Mutations in a helical minibinder against a DUF371 protein

The starting design was a 71-residue helical minibinder, and its target was a DUF371 domain-containing protein from the TACK group of archaea. All structures here were modeled, so every effect on binding is a prediction and not a measurement.

Target sequence: MIVYEEVEAHGHPNIQAKHRTTIEITKDEEVTLRGDCIIGVKANKSVYDLSDSFKNSLKTDYSILVIVLETNNYREIILAQGSCNLVLGDNRRIIIRKSNYIEPATIGIKANKAAHDLDRKLVKELKDPGTILKIKLYVINSLELDKLVEFYT

Starting design: MKKEINVAKRILSPEFRKEKGFSESGSAVLAIMYLKYLKKKYPDSEDIQDIIDYLKENHPDEIEQYIDELQ

Binder helix 3 lay across the target's strands, with Val29, Leu30 and Met33 covering a hydrophobic patch around target Ile64 and Leu79. Further along, Lys36, Tyr37 and Lys40 gathered around target Tyr62. Binder helices 1 and 2 leaned on the target helix bearing Leu145, Leu148 and Val149, while the binder's loop residue Phe22 met target Ile77 and Leu79. From helix 5, binder Gln65, Tyr66 and Glu69 made polar contacts with the target loop at Lys110 and Ala111.

The first mutant combined Val29 to Gly, Met33 to Ala and Gln65 to Glu, and ranked far lower than the starting design. It could not be placed reliably on the target. Val29 and Met33 had both covered target Leu79, and Gln65 had hydrogen bonded to the backbone of target Ala111. Lost hydrophobic surface and a helix-weakening glycine were plausible causes, though the mutations were not tested separately.

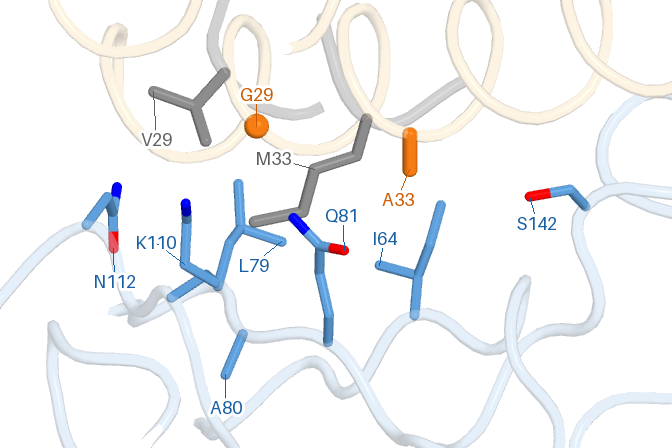
Met33 to Ala and Val29 to Gly, laid onto the earlier pose near target Ile64, Leu79 and Asn112, with old side chains gray, new ones orange and target residues blue. These views use one predicted model apiece and draw its polar contacts as dashes; the text goes by what most predictions agree on, which may be fewer bonds.

Arg10 to Lys, in binder helix 1, scored above the starting design and became the running best. Both side chains were positively charged and both rested against target Val149, so the contacts did not explain the gain.

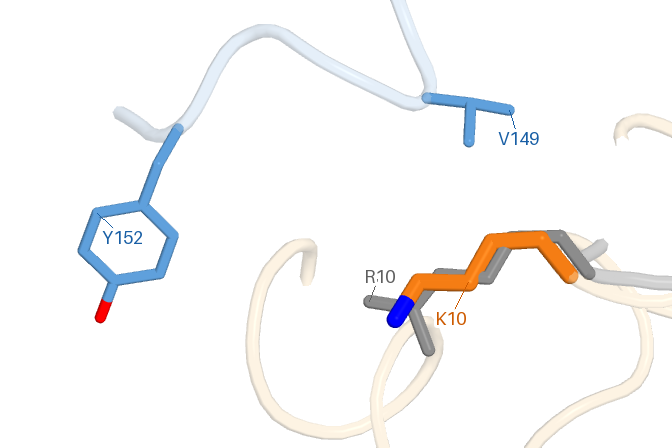
Binder Arg10 to Lys beside target Val149 and Tyr152.

Met33 to Phe, in helix 3, was computed to be favorable and was carried forward with Lys10. The ring touched the same target residues as the methionine had: Ile64, Leu79, Ala80 and Gln81. A broad, rigid aromatic group probably covered this strand surface more fully than a flexible chain could.

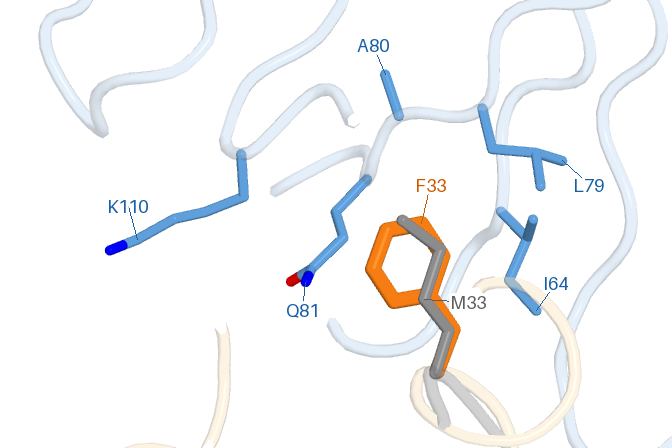
Binder Met33 to Phe with target Ile64, Leu79, Ala80 and Gln81.

Val7 to Ile was predicted to be neutral, and the running best kept valine. In helix 1, either residue lay against target Asp146 and Val149. The extra carbon found no new partner.

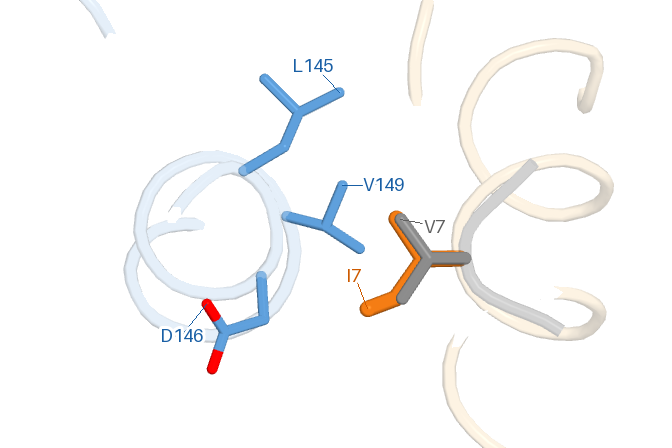
Binder Val7 to Ile near target Leu145, Asp146 and Val149.

Changing Glu69 to Met in helix 5 left the ranking about the same, and the mutation was not kept. In the running best, the glutamate hydrogen bonded to target Gln81; methionine instead rested on target Gln81 and Lys110. Binder Tyr66 replaced Gln65 in bonding to the backbone of target Ala111, and binder Lys36 gained a bond to the backbone of target Asp61. These exchanges may have roughly cancelled.

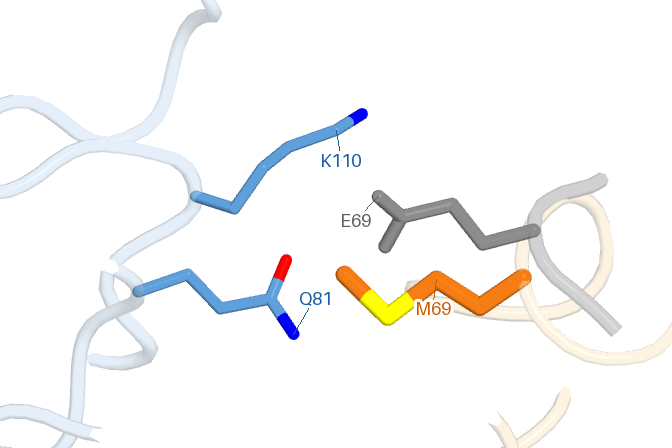
Binder Glu69 to Met alongside target Gln81 and Lys110.

A mutant carrying Tyr34 to Arg, Tyr37 to Phe and Lys40 to Arg, all in helix 3, was far inferior by the score. Tyr34 had lain against target Ser142 and Leu145; arginine kept the leucine contact and hydrogen bonded to the serine's backbone. Phe37 retained target Tyr62 and Leu143 but lost Ser142. Arg40 no longer held target Tyr62, and binder Lys36 lost it too. Looser packing around that tyrosine may have contributed, but no single mutation could be blamed.

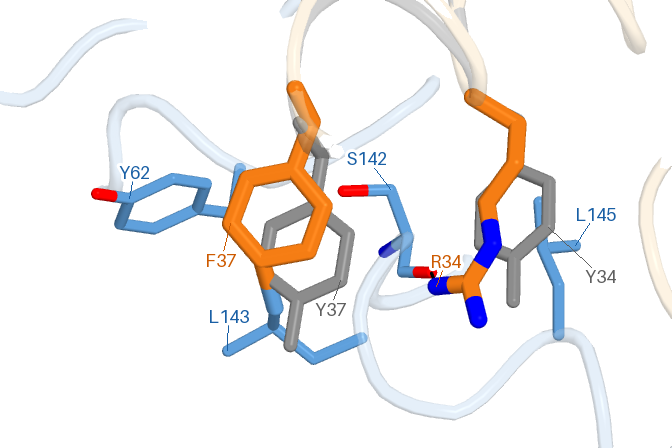
Binder Tyr37 to Phe and Tyr34 to Arg with target Tyr62, Ser142, Leu143 and Leu145.

Ile48 to Val scored about level with the running best, which stayed unchanged. Neither side chain at this helix 4 position made a lasting contact with the target. Elsewhere, binder Lys20 picked up a contact with target Tyr152, without evident benefit.

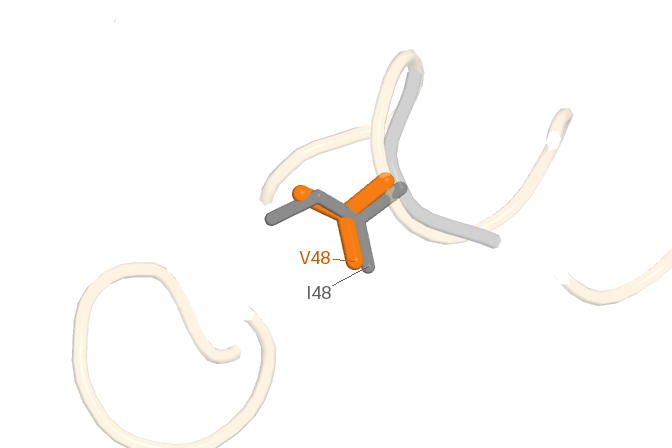
Binder Ile48 to Val, with no target residue near enough to be drawn.

With Tyr37 to Trp, the design ranked lower. The tyrosine had spanned target Tyr62, Ser142 and Leu143, whereas tryptophan touched only target Asp61 and Tyr62. Binder Lys36 and Lys40 both came off target Tyr62, and target Leu145 was met by binder Val7 instead of Ile11. The larger ring apparently fitted poorly between the two target loops and disturbed its neighbors.

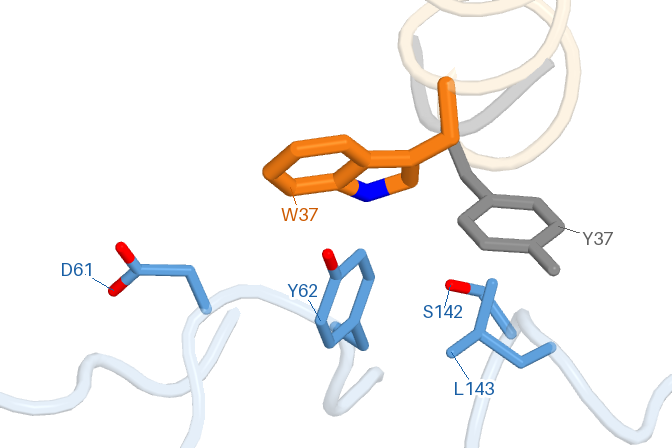
Binder Tyr37 to Trp among target Asp61, Tyr62, Ser142 and Leu143.

Gly21 to Ile, in the loop before helix 3, was predicted to be deleterious. Both residues only grazed target Arg75 and Ile77, and binder Phe22 gained a contact with target Val66, so the contacts offered no clear cause. The loop may need a backbone shape that glycine adopts more easily than a branched residue.

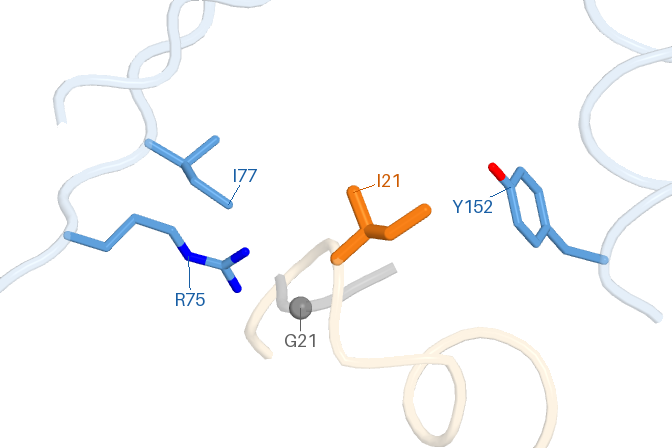
Binder Gly21 to Ile near target Arg75, Ile77 and Tyr152.

Glu69 to Asp was computed to be neutral and was not retained. The shorter acid preserved the hydrogen bond to target Gln81 and formed a salt bridge with target Lys110, while binder Tyr66 gained a bond to the backbone of target Ala111. With glutamate, methionine and aspartate all ranking alike, charge at this position seemed to matter little, perhaps because water competes for such polar contacts.

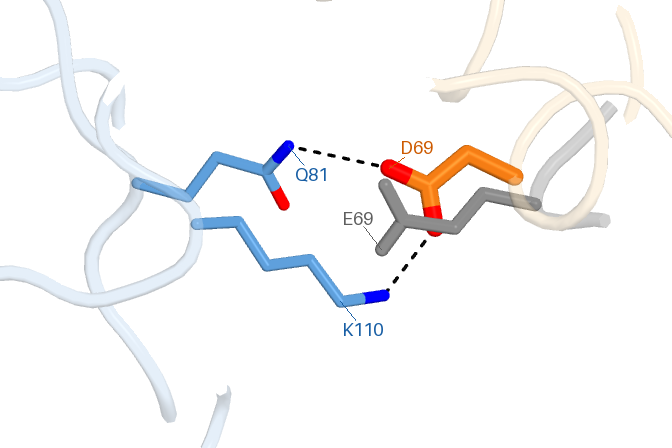
Binder Glu69 to Asp with target Gln81 and Lys110.

The Phe22 to Trp mutant scored below the running best. From the binder loop, tryptophan kept the phenylalanine's contacts with target Ile77 and Leu79 and also reached target Val66. The contacts did not account for the decline, although accommodating the bulkier ring may have strained the loop.

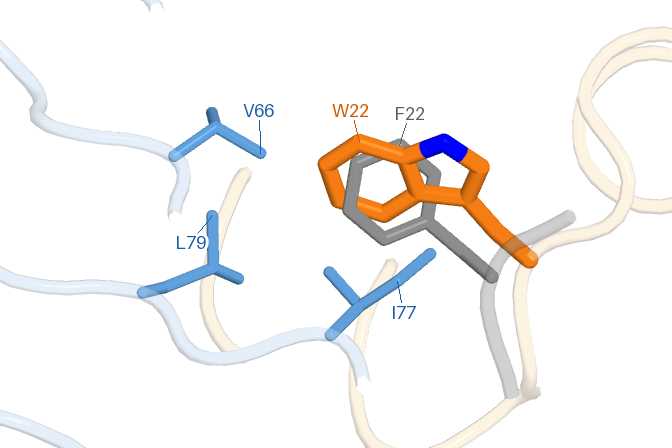
Binder Phe22 to Trp beside target Val66, Ile77 and Leu79.

Lys36 to Glu, in helix 3, was predicted to be strongly deleterious. The lysine had lain along target Tyr62 and hydrogen bonded to target Gln81, and the mutant had no dependable bound arrangement. Glutamate is shorter, cannot donate a hydrogen bond from its charged side chain, and might be repelled by nearby target Asp61. Any of these differences could have mattered.

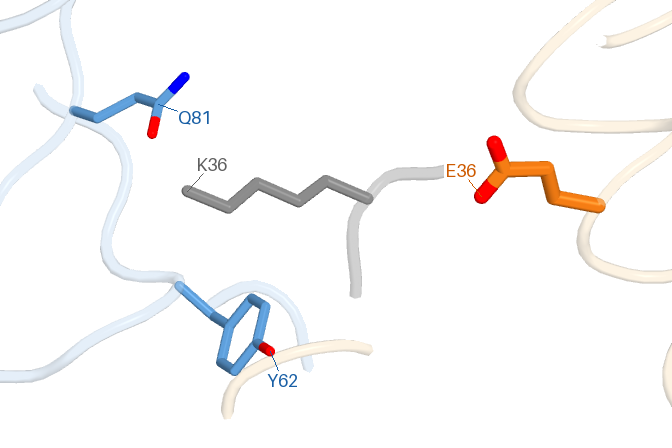
Binder Lys36 to Glu, superimposed on the earlier pose with target Tyr62 and Gln81.

Together, Glu19 to Asn, Gly26 to Asn and Ile48 to Val ranked higher, and all three entered the running best. In helix 3, Gly26 had only brushed target Leu79 and Asn112. Asparagine there hydrogen bonded to target Asn112 and the backbone of target Ile77, and fitted against Ile77 and Leu79. In helix 2, Asn19 met target Tyr152, where the glutamate had lacked a steady partner. Val48 stayed away from the interface, and binder Val7 regained target Leu145. An amide pairing with a strand backbone made Asn26 a plausible contributor, but it was never tested alone.

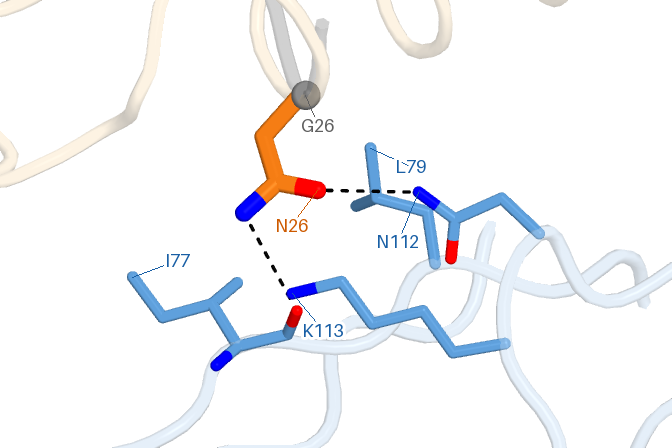
Binder Gly26 to Asn with target Ile77, Leu79, Asn112 and Lys113.

Asn19 to Asp ranked about even with the new running best, so asparagine stayed. The contact with target Tyr152 faded to a light touch, suggesting that it had contributed little.

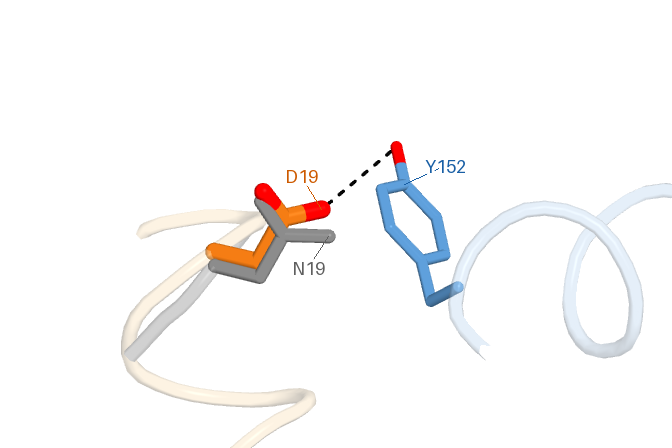
Binder Asn19 to Asp next to target Tyr152.

The combination of Val7 to Asn, Asn19 to Phe and Phe33 to Leu scored far below the running best. Leu33 kept target Ile64 and Gln81 but no longer reached Leu79 or Ala80. Asn7 hydrogen bonded to target Asp146 and gave up Leu145, while Phe19 remained on target Tyr152. Among other shifts, binder Glu4 came near the like-charged target Asp146, and binder Tyr37 lost target Leu143. Thinner hydrophobic coverage and charge repulsion may have outweighed the new contacts, with each mutation's share unresolved.

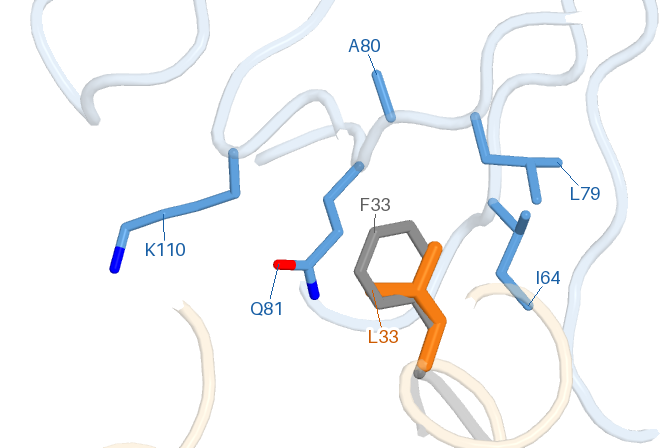
Binder Phe33 to Leu near target Ile64, Leu79, Ala80 and Gln81.

Tyr37 to Lys was inferior by the score. Lysine held on to target Tyr62 but not Ser142 or Leu143. Binder Tyr34 also lost target Ser142, and binder Ile11 and Leu30 lost target Leu145. As with tryptophan, the replacement touched only one of the two target loops, which suggested that bridging them was the tyrosine's value.

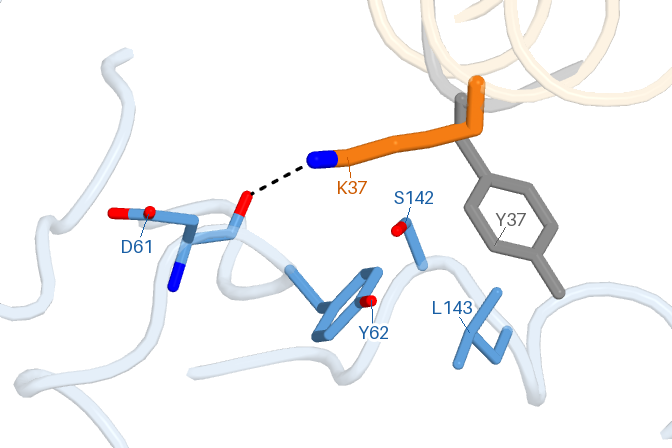
Binder Tyr37 to Lys with target Asp61, Tyr62, Ser142 and Leu143.

Val29 to Asp, Phe33 to Val and Tyr34 to Arg were jointly computed to be very unfavorable. No trustworthy placement emerged, so the new contacts were unknown. The original helix 3 residues had between them covered target Ile64, Leu79 and Leu145. Shrinking the central ring while placing charges beside these nonpolar side chains probably undermined the core of the interface.

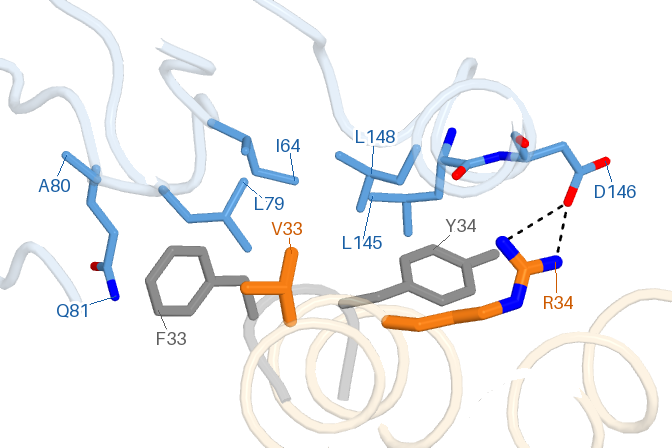
Binder Phe33 to Val and Tyr34 to Arg with target Ile64, Leu79, Gln81, Leu145 and Asp146.

A mutant with Gly21 to Asp, Phe22 to Met and Tyr66 to Val ranked far lower. Asp21 formed a salt bridge with target Arg75, but Met22 left target Ile77 and scarcely reached Leu79. In helix 5, Tyr66 had rested on target Lys110 and hydrogen bonded to the backbones of Lys110 and Asn112; valine kept none of this. Binder Glu69 also lost its bond to target Gln81. The salt bridge evidently did not offset the combined changes.

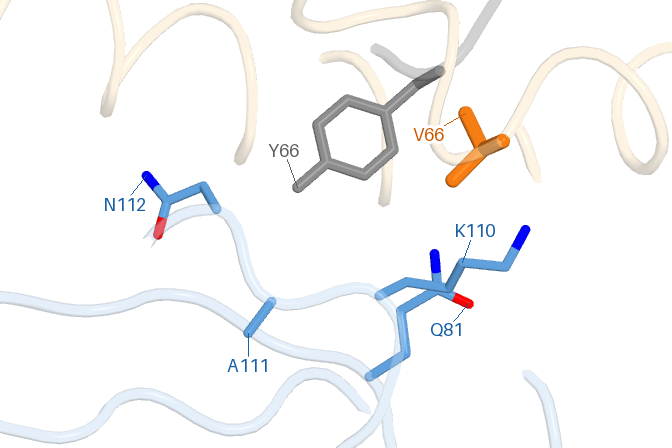
Binder Tyr66 to Val near target Gln81, Lys110, Ala111 and Asn112.

The best design overall carried Arg10 to Lys, Glu19 to Asn, Gly26 to Asn, Met33 to Phe and Ile48 to Val. It ranked far higher than the starting design, and its interface was predicted with confidence.

Final design: MKKEINVAKKILSPEFRKNKGFSESNSAVLAIFYLKYLKKKYPDSEDVQDIIDYLKENHPDEIEQYIDELQ

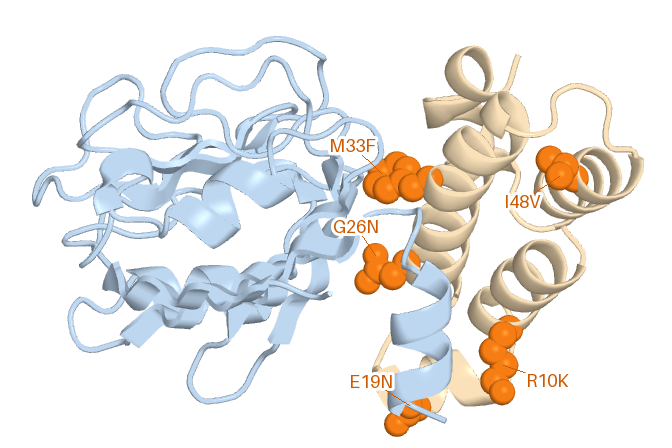
The whole final complex, with the target pale blue, the binder pale orange and side chains that differ from the start as orange spheres.

The predictions favored a binder anchored by helix 3 on the target's Ile64 and Leu79 patch. Phenylalanine was preferred to methionine at binder position 33, with Val29, Leu30 and Tyr34 around it. Binder position 36 favored lysine over glutamate against target Tyr62 and Gln81, and position 37 favored a tyrosine spanning both target loops. The best design also placed a small amide at binder position 26, bonded to the target's strand backbone, though its benefit was seen only in combination. Outside that helix, the predictions favored binder Lys10, Gly21 and Phe22, with less direct support for Tyr66.

Binder positions 7, 19 and 48 tolerated conservative changes, and position 69 accepted either acid or methionine. The predictions argued against reversing the charge at 36, tryptophan at 22 or 37, lysine at 37, isoleucine at 21, and combinations that made the hydrophobic face of helix 3 smaller or charged. An added contact or salt bridge was not in itself enough to improve predicted binding.